An antibody Fv against a Thermosporothrix head-tail adaptor protein

The starting design is an antibody Fv that lies across helices, strands and loops of a head-tail adaptor protein from Thermosporothrix. All structures and changes in binding come from computation, not experiment.

Target sequence: MTIISDEDLQAFSDLATELALKDMCDVLRETRTPDGQGGTEITWTVVATVPCALIDSGQSPQEVVIAERLQGKTLKRLLVPRLTDIRGADRLRINGITYKVIDLYDPTSYEVLRRVAVEQLA

Starting design: VH: EVKLQESGAELVKPGASVKLSCKASGYTFTHYYMDWVKQRPGQGLEWIGNIYPGNGKTNYNEKFKNKATLTVDTSSSTAYMQLSSLTSDDSAVYYCARSWTTSPDSQYQSMDFWGQGTSVTVSS VL: DIVMTQSQKFMSTSVGDRVSITCKASQNIDVFLSWYQQKPGKSPKPLIYWALLRQTGVPDRFTGSRSGTDFTLTISNVQSEDLADYFCEQGGSSPYTFGAGTKLELK

Structure prediction before any mutation:
């Protein structure tokens, strides 16, 4: 079995990013700051902007289960570069439309692009 | 620009071997897989296998593992396929094609550039 | 091996028509399906990857779609230069396999 180095995996990710990820995704993260009255102010800040591709779900067994959880709302698959830091509570903005993170999937050792299940908020 | 230049047509006798070449230019040869595909009239396309020039790893379609041998020469950016023990069934056009993957361990790929094809004719 | 079935070997059309070429996978291949165009004496030209996405330079009249293991290439407003063979290919599992092709002909 040939071992793929982390450098090779990053090179594959850079290549796939260049060839296939033609949109841009803002990663929005909740930020809490003191409001001067003993509480906190909640804001959404852009913590990263990364290339992406937003595609329809593939109707895999995992996607079917997730889609049933959405009760008829449309599930999309978002692809982003390997190791992109997206968290479950983040929001994602693509072409002016904001999406909620639905599932982050368990990562695999050799995944070249990161997959995120998303739902359009508004 | 990306170019894959394949070697010229071959007329060979049954039982012989032939070595086809595919010279790549316009991109980093060691970063992409090189795939080989067979096409016979009326029988469509068959994937033979691929090779990753970065480490020499090969993957073969089981149908072709005793027929084809894939190698590369990274100093000349050239991929090779040797076909052995030729029969009339081996008469076909053979393509090299560059591919890339989204998961090396699960073998997802896309072939985005193809060579012009090499015709091999096996005649008795 | 995953069998890719293109049930129509030939399809007749006229310039300006809308045609749909289908491909069925024998098992789940996720979205990892490609479409290729091939004209006589030429190598295959990539059209669609990941079932839905157009390769660079491919006109908007070519679209891909998926329903489960059923995949469709749709050509809207067919042009004379679109008369060719069309192949699907799955890239989800080795060995990678092709459909037998569909030849698009002028009526």
């Amino acid at each position: 079995m040939t071992i793929i180095s982390d450098e090779d995996l990053q090179a594959f990710s850079d290549l796939a990013t260049e060839l296939a990820l033609k949109d841009m995704c803002d990663v929005l993260r909740e930020t809490r700051t003191p409001d001067g009255q003993g509480g906190t102010e909640i804001t959404w800040t852009v913590v990263a902007t990364v290339p992406c591709a937003l595609i329809d779900s593939g109707q895999s067994p995992q996607e079917v289960v997730i889609a049933e959880r959405l009760q008829g709302k449309t599930l999309k698959r978002l692809l982003v570069p390997r190791l992109t830091d997206i968290r479950g509570a983040d929001r994602l903005r693509i072409n002016g439309i904001t999406y909620k993170v639905i599932d982050l999937y368990d990562p695999t050792s050799y995944e070249v692009l990161r997959r995120v299940a998303v739902e359009q908020l508004a | 620009e990306v170019k894959l230049q394949e070697s010229g047509a071959e007329l060979v006798k049954p039982g012989a071997s032939v070595k086809l070449s595919c010279k790549a230019s316009g991109y980093t040869f060691t970063h992409y897989y090189m795939d080989w595909v067979k096409q016979r009239p009326g029988q469509g396309l068959e994937w033979i296998g691929n090779i990753y020039p970065g480490n020499g790893k090969t993957n073969y379609n089981e149908k072709f593992k005793n027929k084809a041998t894939l190698t590369v020469d990274t100093s000349s950016s050239t991929a090779y396929m040797q076909l052995s023990s030729l029969t009339s069934d081996d008469s076909a056009v053979y393509y090299c094609a560059r591919s890339w993957t989204t998961s090396p361990d699960s073998q997802y790929q896309s072939m985005d550039f193809w060579g012009q094809g090499t015709s091999v004719t096996v005649s008795s | 091996d995953i069998v890719m079935t293109q049930s129509q070997k030939f399809m007749s059309t006229s310039v300006g028509d809308r045609v749909s070429i289908t491909c069925k996978a024998s098992q789940n291949i996720d979205v990892f399906l490609s479409w290729y165009q091939q004209k006589p004496g030429k190598s295959p030209k990539p059209l669609i990857y990941w079932a839905l996405l157009r390769q660079t330079g491919v006109p908007d009249r070519f679209t891909g779609s998926r329903s489960g293991t059923d995949f469709t290439l749709t050509i809207s407003n067919v042009q004379s230069e679109d008369l060719a063979d069309y192949f699907c290919e799955q890239g989800g599992s080795s060995p990678y396999t092709f459909g037998a092709g569909t030849k698009l002909e002028l009526k």

HC and LC mark the binder's heavy and light chains, each numbered sequentially; residues without a prefix belong to the target. HC Tyr32, HC Tyr33, HC Tyr52 and HC Trp100 cover a hydrophobic helical face running from Phe12 to Ala20. In CDR-H3, HC Pro104 rests among Ile4, Leu9 and Phe12, while HC Thr102 pairs backbones with Val112. LC Trp50 lies against Ala20, Leu79 and Leu113, and LC Asp30 forms a salt bridge with Arg77. Each round modifies the incumbent, the best design so far, and is judged against it.

In round 1, HC Tyr52→Met + HC Asp112→Glu lowers predicted affinity. The CDR-H2 tyrosine ordinarily packs against Phe12, while the CDR-H3 aspartate only grazes Leu19. Losing the aromatic contact may matter, but the variant has no reliable pose to show it.

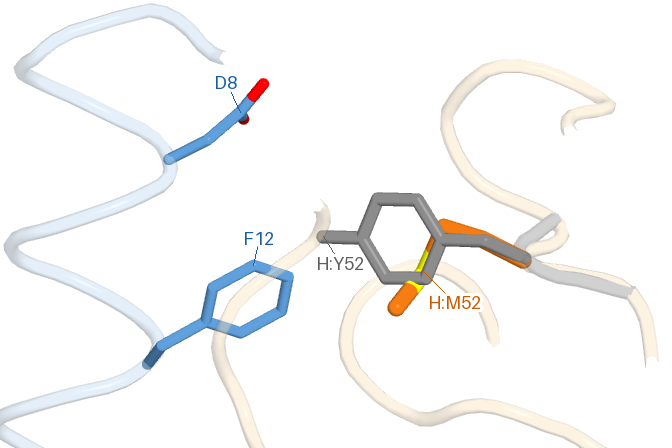
HC Tyr52→Met near Asp8 and Phe12, overlaid on the incumbent's pose, with the old side chain gray, the new one orange and target residues blue. Here and below, any dashes link polar atoms that lie close in one sampled model; the text counts only contacts that most of the models share.

Round 2 tries HC Tyr32→Phe + LC Val31→Ile, and predicted affinity is essentially unchanged. Phenylalanine keeps the CDR-H1 contacts with Leu15 and Leu19, suggesting that the hydroxyl is dispensable. In CDR-L1, isoleucine settles against Ile55, which valine only brushes, while HC Pro104 loses Leu9. The incumbent stays.

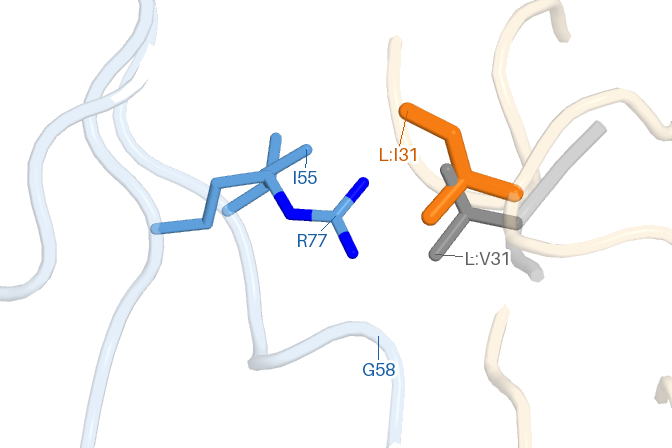
LC Val31→Ile beside Ile55, Gly58 and Arg77.

With HC Tyr32→His + LC Tyr49→Met, round 3 is predicted to bind more weakly. No dependable pose emerges. Histidine may be too polar for Leu15 and Leu19, or methionine may cover Ala20 less well than the framework tyrosine does.

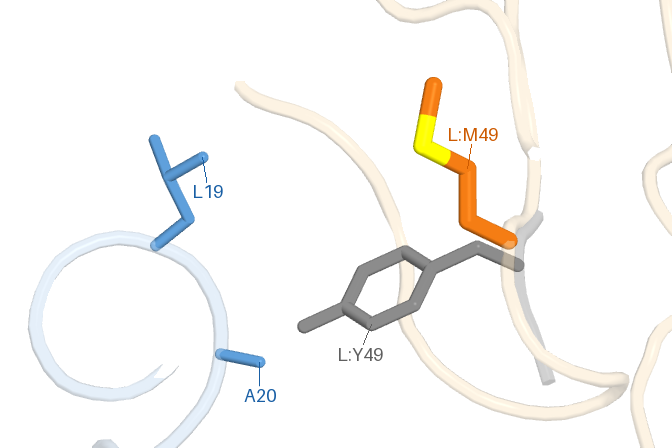
LC Tyr49→Met near Leu19 and Ala20, overlaid on the incumbent's pose.

Round 4 makes the substitution LC Leu52→Glu, and predicted affinity increases sharply. The CDR-L2 leucine scarcely reaches Asp56, whereas glutamate packs against Ile55 and hydrogen-bonds to the Asp56 backbone. Elsewhere, LC Asp30 gains a hydrogen bond to the Gln59 backbone, and LC Thr56 one to Lys22. These polar contacts apparently outweigh the like charge of Asp56, and the variant becomes the incumbent.

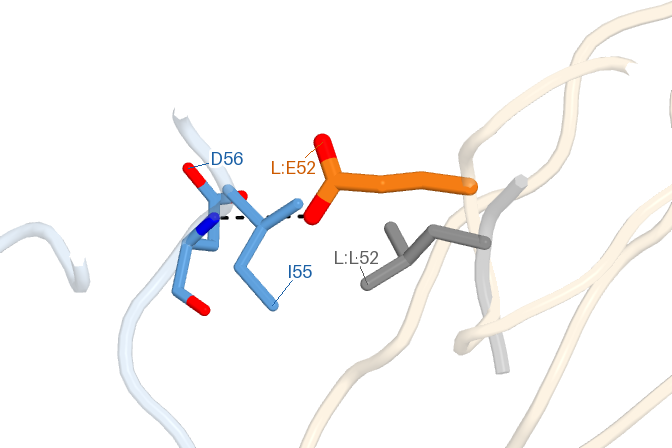
LC Leu52→Glu beside Ile55 and Asp56.

Next door, LC Leu53→Ile decreases predicted affinity in round 5. Both isomers pack against Ile55, but the variant loses the hydrogen bonds from HC Thr102 to Val112 and from LC Asp30 to Gln59, along with the contact between HC Pro104 and Leu9. Branching closer to the backbone may shift how the whole Fv sits.

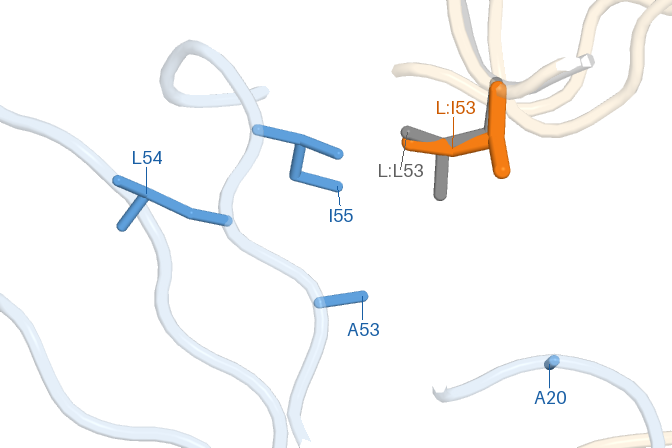
LC Leu53→Ile near Ala20, Ala53, Leu54 and Ile55.

Round 6, LC Val31→Leu + LC Glu52→Met, is predicted to bind much more weakly. Both original residues touch Ile55, and methionine cannot reproduce the carboxylate's hydrogen bonding. That is a plausible cause, though the pose is uncertain and the leucine may contribute.

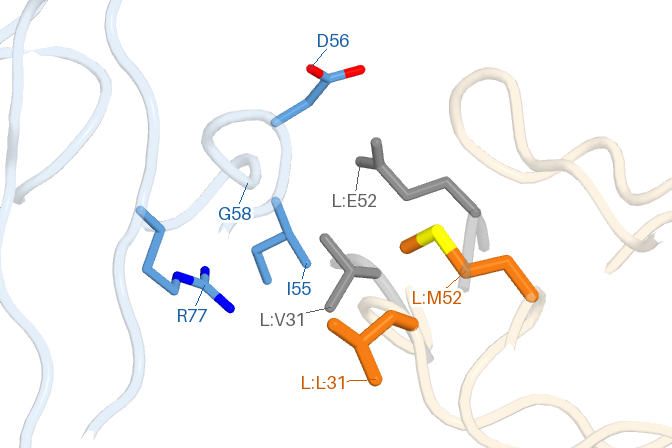
LC Val31→Leu + LC Glu52→Met near Ile55, Asp56, Gly58 and Arg77.

For HC Tyr32→Asp + LC Trp50→Arg in round 7, predicted affinity falls steeply. The Fv adopts a different pose, with the aspartate paired to Arg69 and the arginine hydrogen-bonded to the backbones of Gly88 and Val101. Both charges replace rings that cover hydrophobic target residues, which probably makes the original site unfavorable.

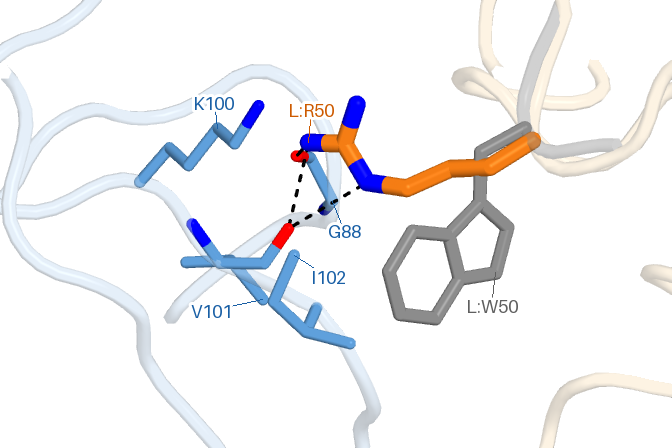
LC Trp50→Arg near Gly88, Lys100, Val101 and Ile102, with the incumbent overlaid on the new pose.

Round 8 combines HC Trp100→Phe + LC Glu52→Ile and gives a large decrease in predicted affinity. A smaller ring may cover less of Ala16, Leu19 and Ala20, and isoleucine offers no polar group to the Asp56 backbone. The variant cannot be placed with confidence, and either loss could be responsible.

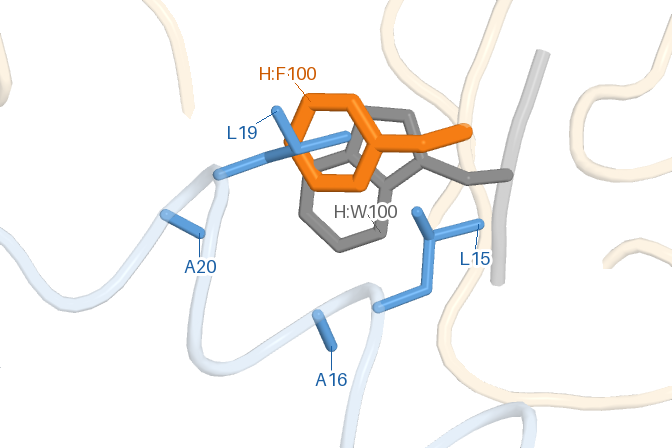
HC Trp100→Phe near Leu15, Ala16, Leu19 and Ala20.

In round 9, HC Tyr32→Leu + HC Pro104→Arg is predicted to bind more tightly. Leucine keeps Leu15 and trades Leu19 for Phe12. Arginine retains proline's packing against Ile4 and Leu9, adds a salt bridge to Asp6 and hydrogen-bonds to the Ile4 backbone. Unlike proline, it also has a backbone NH to donate. Nearby, HC His31 gains Ala11 and HC Asn55 bonds to the Ile3 backbone. A better hold on the target's N-terminus is a likely explanation, although neither substitution is tested alone. Both pass into the new incumbent.

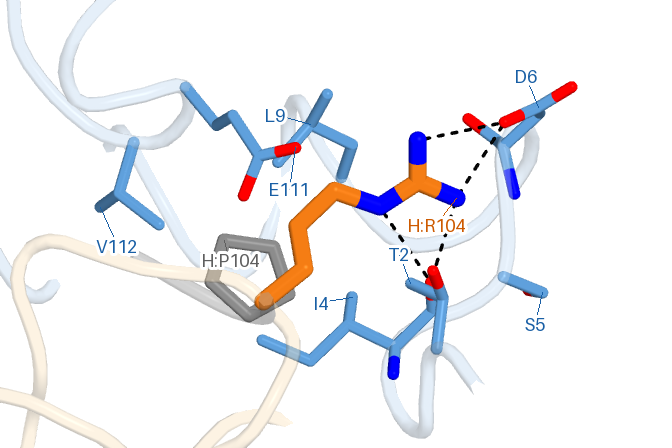
HC Pro104→Arg among Thr2, Ile4, Ser5, Asp6, Leu9, Glu111 and Val112.

HC Ser106→Gly + LC Leu33→Val leaves predicted affinity about level in round 10. These CDR-H3 and CDR-L1 positions make no lasting target contact before or after, and the pair is not kept.

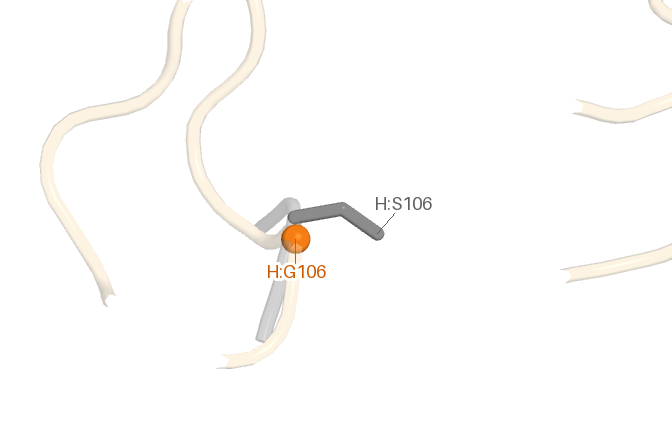
HC Ser106→Gly, with no target residue close enough to draw.

Round 11 introduces HC Tyr33→Glu + LC Asp30→Ser, and predicted affinity drops markedly. No trustworthy pose results. The CDR-H1 tyrosine covers Ile3, Ile4 and Phe12, a nonpolar setting that probably suits glutamate poorly. Serine relieves a like charge near Glu63 but forfeits the salt bridge to Arg77.

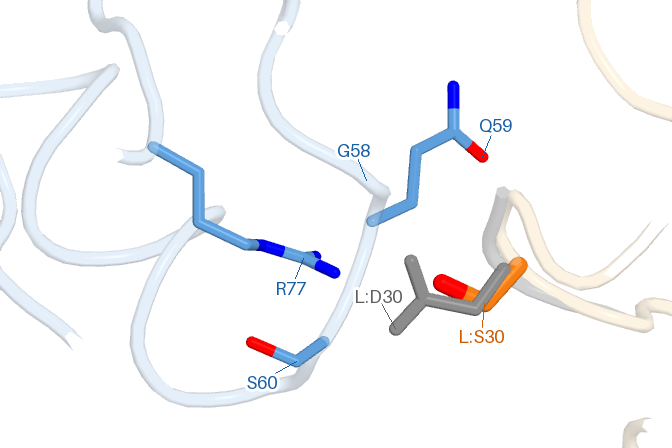
LC Asp30→Ser near Gly58, Gln59, Ser60 and Arg77, overlaid on the incumbent's pose.

Round 12, HC Ser106→Gly + LC Gly91→Ser, makes no appreciable difference to predicted affinity. The new glycine just brushes Thr2, and the CDR-L3 position stays clear of the target. HC Arg104 gains packing against Ile3 and HC Asp105 against Met1, without evident benefit, so the incumbent stands.

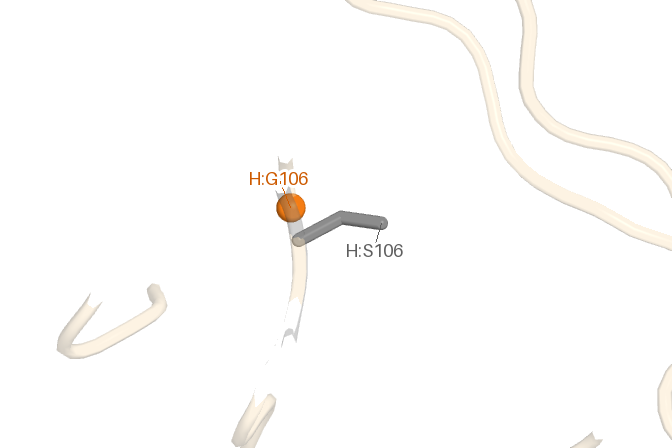
HC Ser106→Gly, with no target residue within drawing range.

The HC Arg98→Trp variant of round 13 is predicted to bind far more weakly. Either residue packs against Leu19, but with tryptophan, HC Leu32 loses Phe12 and HC Arg104 loses its hydrogen bonds to Ile4. A bulky ring at the base of CDR-H3 may displace the surrounding loops.

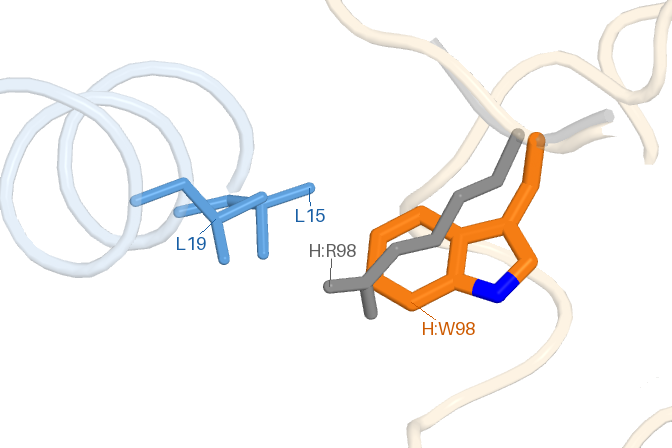
HC Arg98→Trp beside Leu15 and Leu19.

Predicted affinity increases with LC Gly92→Tyr + LC Tyr96→Pro in round 14, and this variant becomes the incumbent. Neither CDR-L3 position holds a steady target contact before or after, so the contacts do not explain the gain. An effect on loop shape is possible.

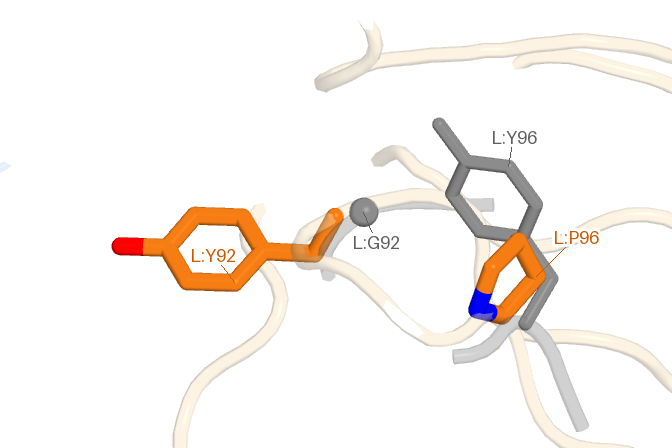
LC Gly92→Tyr + LC Tyr96→Pro, with no target residue near enough to show.

Round 15 tests HC Tyr52→Arg + HC Arg104→Gln, and predicted affinity decreases greatly. The new arginine pairs with Asp8 and still touches Phe12, but lacks tyrosine's packing against Ile3 and Ile4. Glutamine merely skims Glu111, giving up the Asp6 salt bridge and the backbone bonds. HC Tyr33 and HC Asn55 also release the N-terminus, a combined loss that the new ion pair seemingly cannot offset.

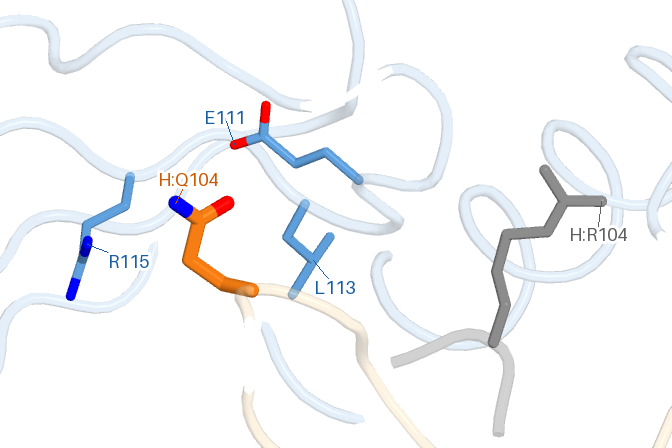
HC Arg104→Gln near Glu111, Leu113 and Arg115, with the incumbent overlaid on the new pose.

The best design overall comes from round 14 and carries HC Tyr32→Leu + HC Pro104→Arg + LC Leu52→Glu + LC Gly92→Tyr + LC Tyr96→Pro. It has a confidently modelled interface and is predicted to bind much more tightly than the start.

Final design: VH: EVKLQESGAELVKPGASVKLSCKASGYTFTHLYMDWVKQRPGQGLEWIGNIYPGNGKTNYNEKFKNKATLTVDTSSSTAYMQLSSLTSDDSAVYYCARSWTTSRDSQYQSMDFWGQGTSVTVSS VL: DIVMTQSQKFMSTSVGDRVSITCKASQNIDVFLSWYQQKPGKSPKPLIYWAELRQTGVPDRFTGSRSGTDFTLTISNVQSEDLADYFCEQGYSSPPTFGAGTKLELK

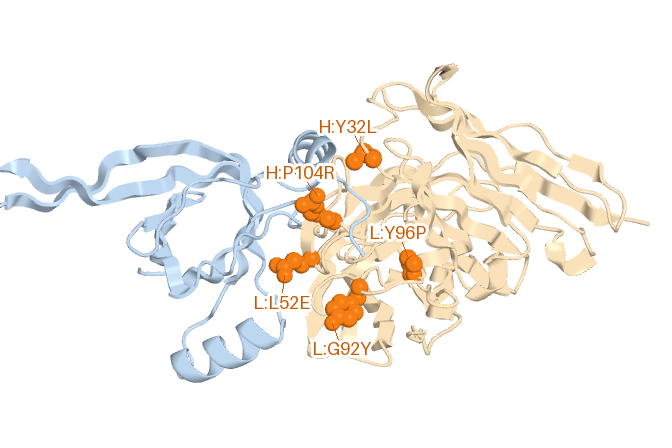
The final complex, with the target pale blue, the binder pale orange and side chains that differ from the start as orange spheres.

The predictions favor a hydrophobic center with polar anchors on either side. The center has leucine or a nonpolar ring at HC 32, tyrosines at HC 33 and HC 52 over Ile3, Ile4 and Phe12, and tryptophans at HC 100 and LC 50 around Ala20. On one side, HC Arg104 engages Asp6 and the N-terminal backbone. On the other, LC Glu52 bonds to the backbone of Asp56 and Ser57, with LC Asp30 paired to Arg77. Of these choices, only LC Glu52 is supported by a substitution made alone. Tyrosine at LC 92 and proline at LC 96 are favored together, for reasons unknown.

The predictions disfavor tryptophan at HC 98 and isoleucine at LC 53, even though both preserve the local contact. Paired substitutions also argue against replacing the central aromatics with charges or putting a nonpolar side chain at LC 52.